User: The target is serine acetyltransferase from Bacillota, possibly one domain of it: MKLFYFIYNWSRKFKGGVFLLRVLYGFECPRKAKIGKNVNFEHRGMGTVVSSNAIIGDNVTIQHHVTLGIKNDDDRIIIGENCFIGAYAFILGNVKIGANSKIGAGTMVLHDVPAGSTVVNPVELKFLASKEDVQ

The starting design is a 68-residue minibinder: MSPEEIRRNLREFSPEDLTILIDAIRYYLRLAENGEDMGDYVADEEDVASARNVLAIARDVLAEKLSQ

Predicted complex (target, then binder):
């Protein structure tokens, strides 16, 4: 815990710290990303990729393997304060997540989310027949 | 971070965590100073100086803890 936070805080001023986050934790968090106070990167940011244009508000929790990605240089991901971003969430493009929102695990978010929302994937399991597929 | 802030933070570390940090910085410096492949990262003089500064302080703090 203390080692991760030291390197993370150091990386906000020292680009080599970004390199160390990648090597030690598998965490991509560039210095240009604007990250608020008390942001919790669970599992030391394992598998998480934060774009350089991201703005993350105060008191946000980001679980592991979260992608905050852009397609164009002017795209920006804005995550409002007090949000919870579930593991393997994929947020792509020019997207604003309103404050106090919860993004469920594995959710793909391509559009703005209103404040106070809870967003989940509607997942339906398909059980395939064994080697005797329907004929 | 100032040298005083760095020292204060590192004094909270166990000797084991200090050793991990020291080894990580030494690895970084070896790559950066020898011009080795670091992927899309390119170290500049300010980065190397910052890493050397933290390394020196971490070694001082570790030595301090081991002498107690």
């Amino acid at each position: 815990m203390k080692l991760f936070y030291f390197i993370y805080n150091w990386s906000r001023k020292f680009k080599g710290g970004v390199f160390l986050l990648r090597v030690l934790y598998g965490f991509e968090c560039p210095r240009k990303a604007k990250i608020g106070k008390n942001v919790n990167f669970e599992h030391r940011g394992m598998g998480t990729v934060v774009s350089s244009n991201a703005i993350i508000g105060d008191n946000v929790t980001i679980q592991h393997h979260v992608t905050l990605g852009i397609k164009n240089d002017d795209d920006r991901i804005i995550i409002g304060e007090n949000c919870f971003i579930g593991a393997y969430a994929f947020i792509l493009g020019n997207v604003k997540i309103g404050a106090n929102s919860k993004i469920g695990a594995g959710t793909m978010v391509l559009h703005d989310v209103p404040a106070g929302s809870t967003v989940v994937n509607p997942v339906e399991l398909k059980f395939l027949a064994s080697k005797e597929d329907v004929q | 971070m100032s040298p005083e802030e760095i020292r204060r933070n590192l004094r909270e570390f166990s000797p084991e965590d200090l050793t991990i940090l020291i080894d990580a910085i030494r690895y970084y410096l070896r790559l950066a100073e020898n011009g080795e492949d670091m992927g899309d990262y390119v170290a500049d003089e300010e980065d190397v100086a910052s890493a050397r500064n933290v390394l020196a302080i971490a070694r001082d703090v570790l030595a301090e803890k081991l002498s107690q």

How does it sit on the target?

Model: Every structure and outcome here is a computational prediction, with no assay behind it. The binder lays three helices and their loops over a mostly helical, hydrophobic surface. Its first helix and L21, on the second, gather around target F6, while I25, S50 and V54 meet target W10. Binder Y27, Y28, L31, M38 and Y41 surround target F19. Salt bridges join binder E12 to target K2, binder D40 to target R22, and binder D44 and D47 to target K15.

This design is our initial reference. Each mutant is made from the reference and replaces it only by scoring above it.

User: What does L21K do to the binder?

Model: Predicted binding is greatly reduced. The leucine on helix 2 nestles against target L3, F6 and I7, whereas the lysine mutant cannot be placed on the target with confidence. Burying a charge among those nonpolar side chains is probably too costly.

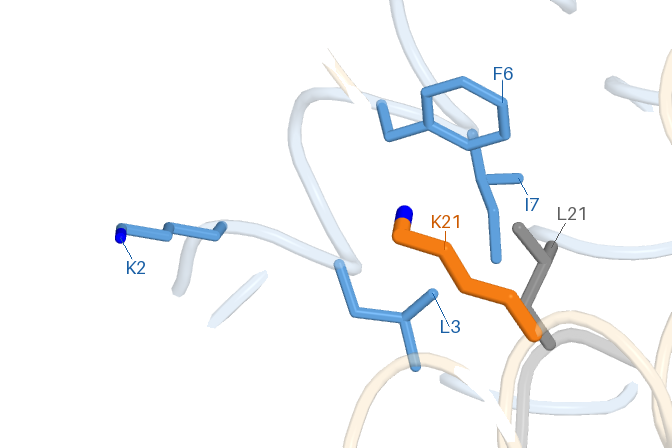
Binder L21K near target K2, L3, F6 and I7, with the old side chain gray, the new one orange and target residues blue. In every panel, a dashed line is a polar contact in that particular model; the description keeps to bonds found in a majority of the models.

User: How about D47M?

Model: It scores below the reference. The aspartate on helix 3 touches target F14 and holds target K15 through a salt bridge and a hydrogen bond to its backbone. Methionine lies against target W10, F14 and G16 but can make neither polar link. Binder D44 also loses its bridge to K15, and binder Y41 shifts from target G16 toward V18. Nonpolar contact seems a poor trade for the hold on the lysine.

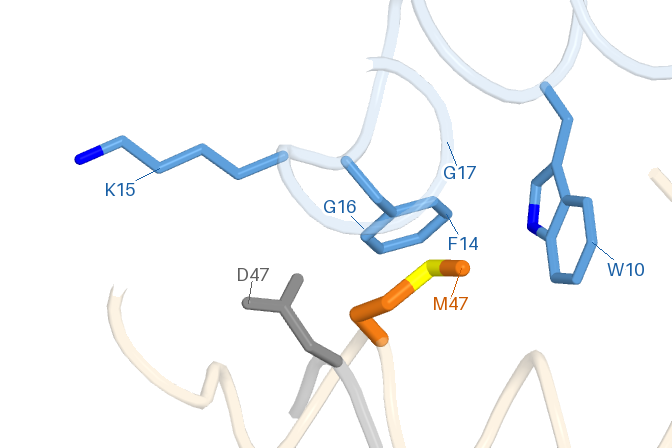
Binder D47M with target W10, F14, K15 and G16.

User: And P3D?

Model: Predicted binding is essentially unchanged. Neither proline nor aspartate at this spot on helix 1 keeps in contact with the target, so the added charge has no evident partner.

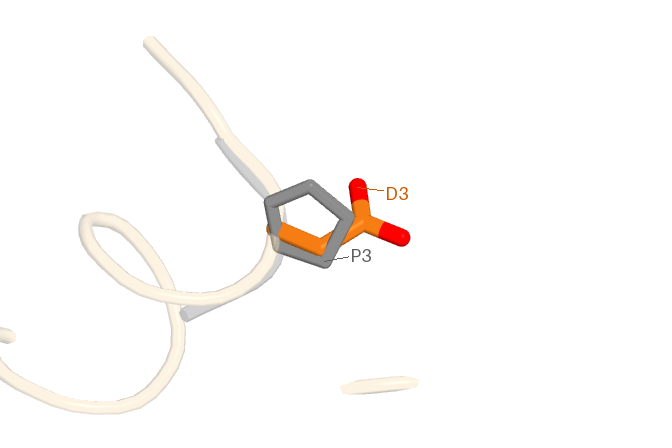
Binder P3D, with no target residue close enough to draw.

User: What happens with L21V?

Model: This mutant falls below the reference. Valine keeps target L3 but no longer reaches F6 or I7, and binder A24 and E12 lose their packing against target L24 and K2, respectively. Being nonpolar is apparently insufficient here; the side chain's reach and shape matter too.

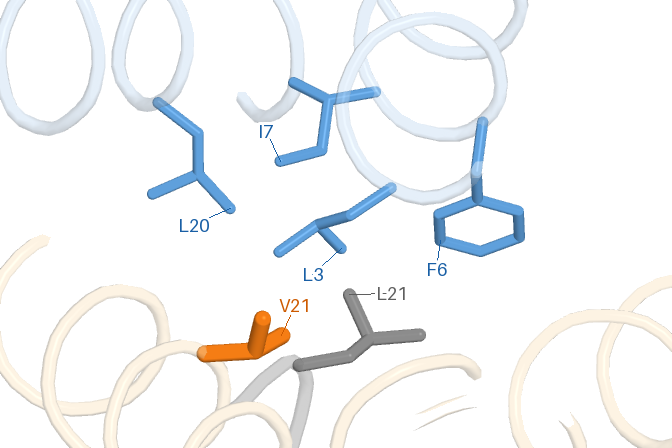
Binder L21V with target L3, F6, I7 and L20.

User: What about L21I?

Model: It scores far below the reference, and no reliable bound arrangement emerges. Isoleucine matches leucine in size but, like valine, branches right beside the backbone. That shape may suit the space between target L3, F6 and I7 poorly, though the contacts do not explain why it fares worse than valine.

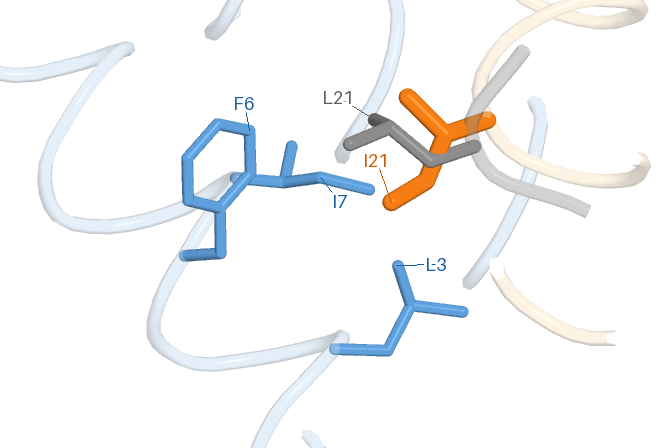
Binder L21I with target L3, F6 and I7.

User: How does A24F fare?

Model: It scores about level with the reference. The alanine on helix 2 touches only target L24, and the ring extends that to target L3 and I7. However, binder L21 loses I7, and binder E12 stops packing against target K2. The ring may simply take over surface that was already covered.

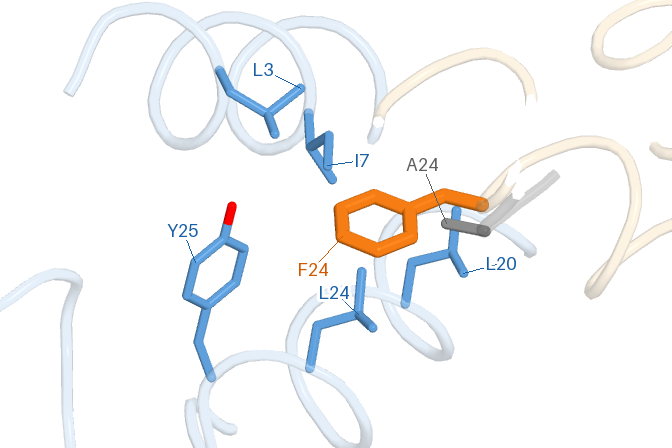
Binder A24F with target L3, I7, L20, L24 and Y25.

User: What is the effect of E12S?

Model: Predicted binding stays about the same. Serine on helix 1 still touches target K2 but gives up the glutamate's salt bridge and the backbone hydrogen bond. Those links appear dispensable, perhaps because water competes well for charged groups at an interface's edge.

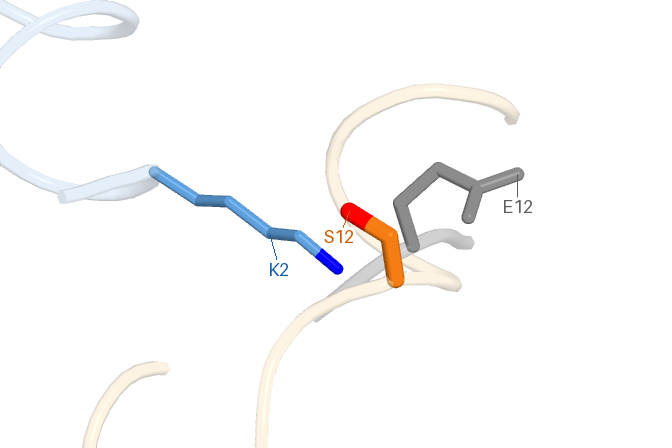
Binder E12S with target K2.

User: And I20V?

Model: There is no real change in predicted binding. Both side chains rest against target L3 from helix 2, so isoleucine's extra carbon seems to add little.

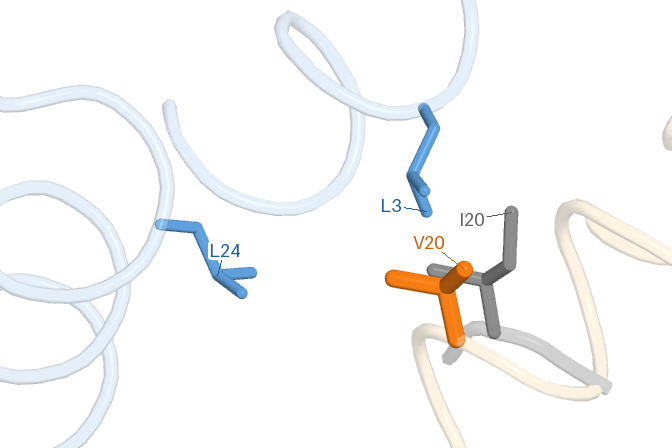
Binder I20V with target L3 and L24.

User: What does D44E do?

Model: The mutant is roughly even with the reference. The longer glutamate keeps this loop's salt bridge to target K15, suggesting that either acid can reach the flexible lysine. Binder E12 packs less against target K2, at no evident cost.

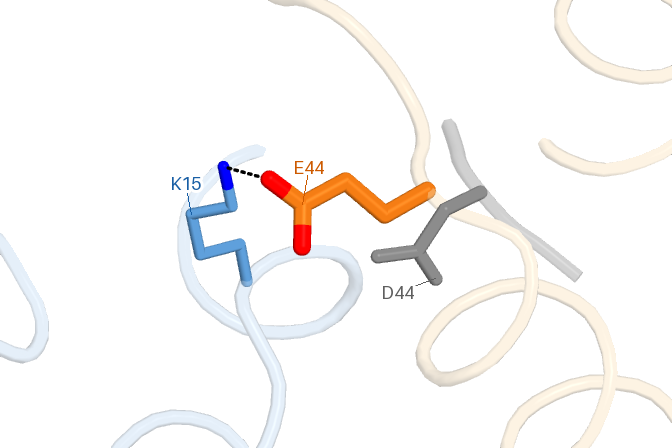
Binder D44E with target K15.

User: How does D47Q compare?

Model: Predicted binding is reduced. Glutamine stays against target F14 and K15, but the salt bridge and the hydrogen bond to the K15 backbone are gone. Binder Y41 moves from target G16 toward V18 and R22, and binder E12 loses its bridge to target K2. Since methionine drops the same links to K15, the likely need here is a short acidic side chain.

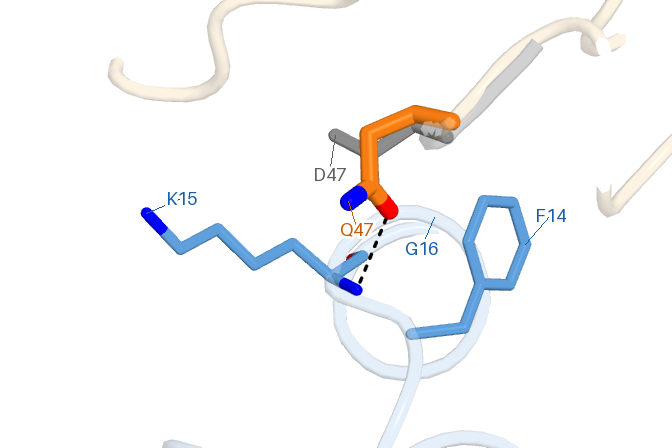
Binder D47Q with target F14, K15 and G16.

User: What about I25V?

Model: It leaves predicted binding about where it was. Valine on helix 2 preserves isoleucine's contact with target W10, and neighboring binder A24 picks up target L20. Either branched side chain seems adequate here.

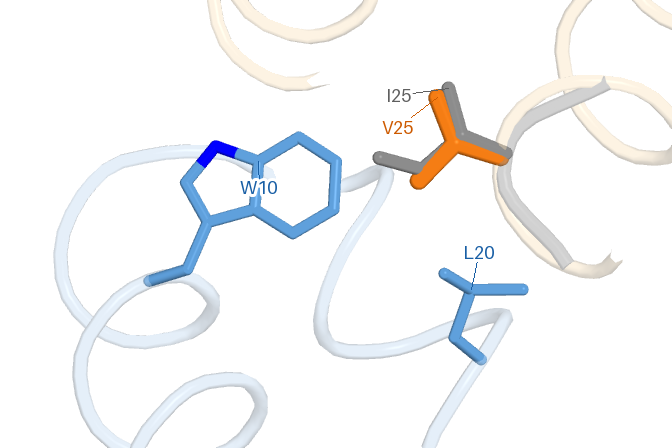
Binder I25V with target W10 and L20.

User: What comes of I6R?

Model: That substitution scores below the reference. Arginine on helix 1 touches target F6, as isoleucine does, but binder M1 comes away from target F6 and W10. New packing of binder E46 against target F14 and binder S50 against W10 does not compensate. A long, charged side chain may unsettle this hydrophobic cluster.

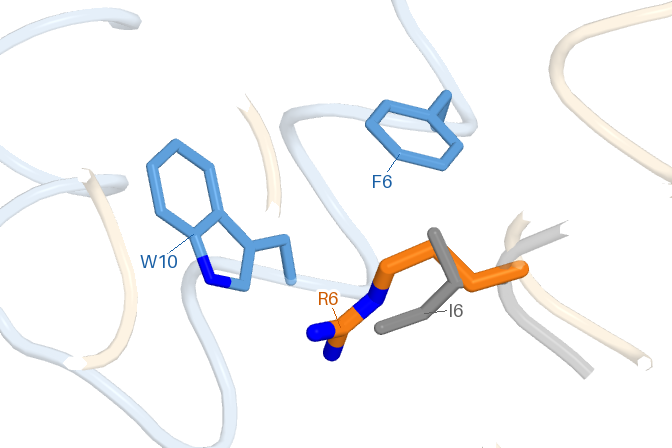
Binder I6R with target F6 and W10.

User: And Y28E?

Model: Predicted binding is sharply reduced. The tyrosine on helix 2 lies across target F14, G16 and F19, where glycine's lack of a side chain lets a ring come close. With glutamate, the model finds no convincing way to seat the binder, presumably because a broad aromatic surface gives way to a charge that prefers water.

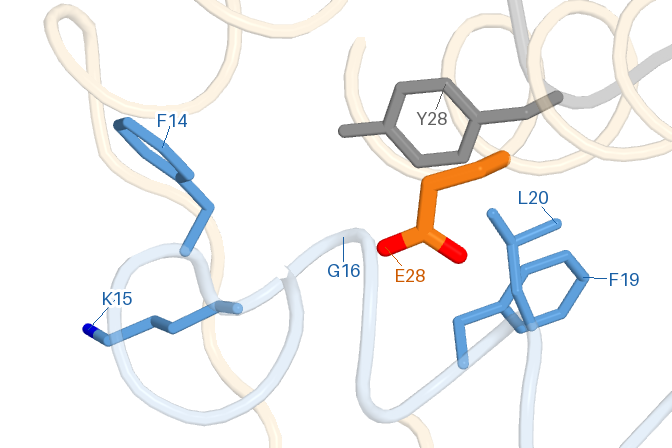
Binder Y28E with target F14, K15, G16, F19 and L20.

User: What happens with V54I?

Model: Predicted binding is greatly improved, and this mutant becomes the reference. Isoleucine on helix 3 meets the same target residues as valine, F6 and W10, so its extra carbon plausibly fills the space beside those rings more snugly.

The surroundings adjust as well. Binder A24 gains target L20, the backbone of binder V42 hydrogen-bonds to target K15, and binder M1 leaves target W10. Binder Y41 trades its packing and hydrogen bond at target G16 for contact with R22, which suggests that losing G16 is not in itself what hurts the D47 mutants.

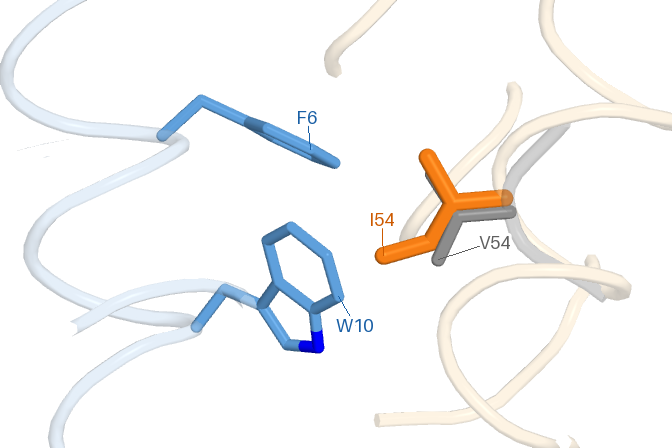
Binder V54I with target F6 and W10.

User: With V54I in place, what does S50T do?

Model: It scores far below the new reference. The serine on helix 3 hydrogen-bonds to target W10 and touches F14. Threonine presses against both but loses the hydrogen bond, while binder Y41 returns from target R22 to G16. Threonine still has a hydroxyl, so its added methyl probably crowds the site and turns that group out of position.

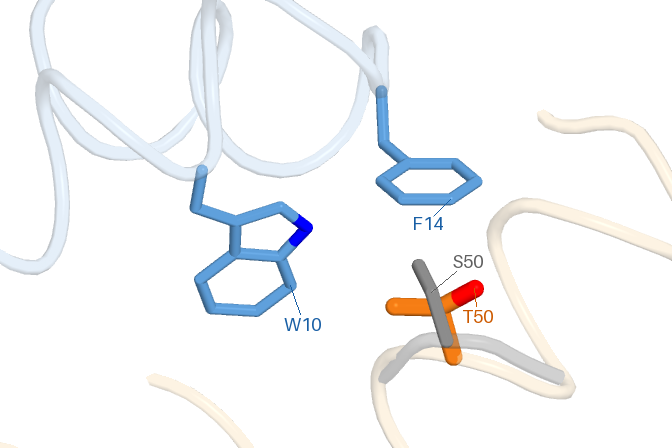
Binder S50T with target W10 and F14.

User: How does P3D behave on this reference?

Model: Again, predicted binding is practically unchanged. Neither residue settles against the target, consistent with a position outside the interface.

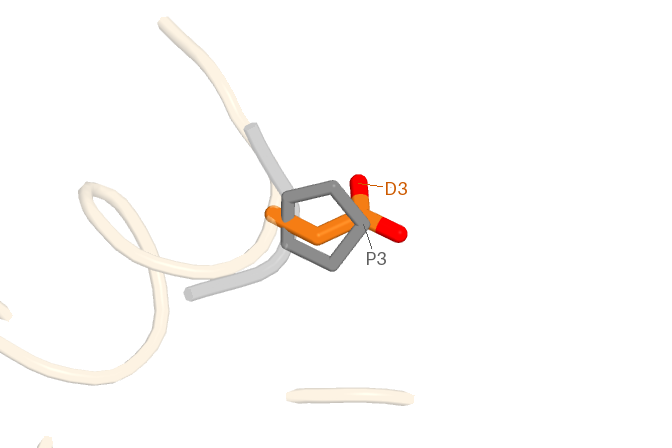
Binder P3D, with no target residue near enough to be shown.

User: What about L10A?

Model: It scores above the reference and takes its place, carrying V54I along. The leucine on helix 1 touches target F6, while alanine has no lasting contact with the target. Around it, binder M1 regains target W10, binder D17 meets target L3, and binder I20 switches from target L3 to L24. Removing bulk may let the neighbors settle better, although the contacts alone do not establish the cause.

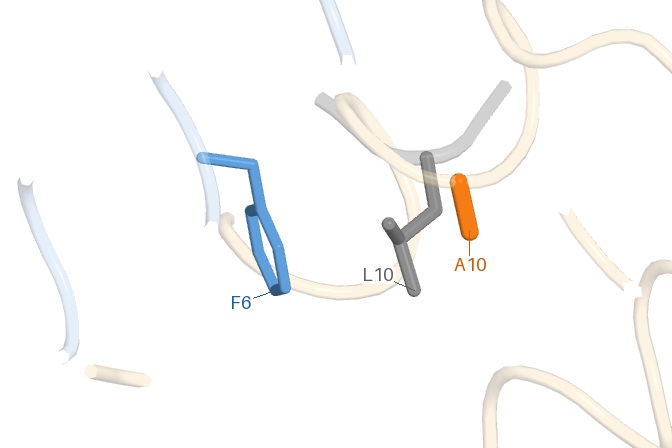
Binder L10A with target F6.

User: And V42P?

Model: Predicted binding is about unchanged, so the reference stays. The backbone of this loop valine hydrogen-bonds to target K15, whereas proline only grazes that lysine. Binder D44 re-forms its salt bridge with K15 and binder Y41 reaches target E28, which may offset the loss.

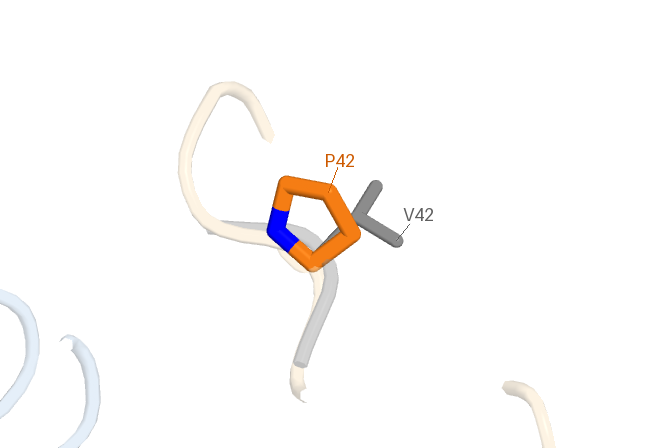
Binder V42P, with no target residue close enough to draw.

User: Which design is best overall?

Model: The one carrying V54I and L10A, which scores far above the start and has a confidently predicted interface.

Its sequence is: MSPEEIRRNAREFSPEDLTILIDAIRYYLRLAENGEDMGDYVADEEDVASARNILAIARDVLAEKLSQ

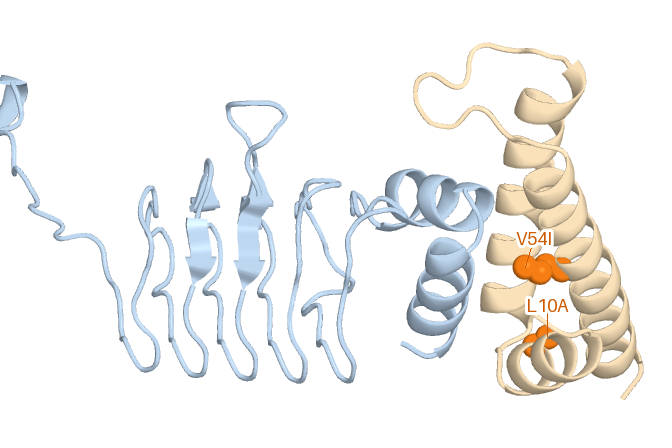
The whole final complex, with the target pale blue, the binder pale orange and the side chains that differ from the start as orange spheres.

User: What does this target want from a binder?

Model: The predictions favor closely fitted nonpolar side chains over its hydrophobic surface. That means leucine at binder position 21 against target L3, F6 and I7, and isoleucine at 54 against target F6 and W10. They also favor isoleucine over arginine at binder position 6, and alanine over leucine at 10, at least alongside I54. Tyrosine at binder position 28 covers target G16 and F19, and in the final design it hydrogen-bonds to the G16 backbone. Binder Y27, L31, M38 and Y41 also surround F19, though no substitution probes them.

The polar residues the predictions favor are serine at binder position 50, hydrogen-bonded to target W10, and aspartate at 47, holding target K15 by both charge and backbone. Binder positions 3, 12, 20, 24, 25, 42 and 44 tolerate the substitutions tried, without gaining from them.

For predicted binding, the things to avoid are lysine at binder position 21, arginine at 6, glutamate at 28, branching next to the backbone at 21 or 50, and loss of the acid at 47.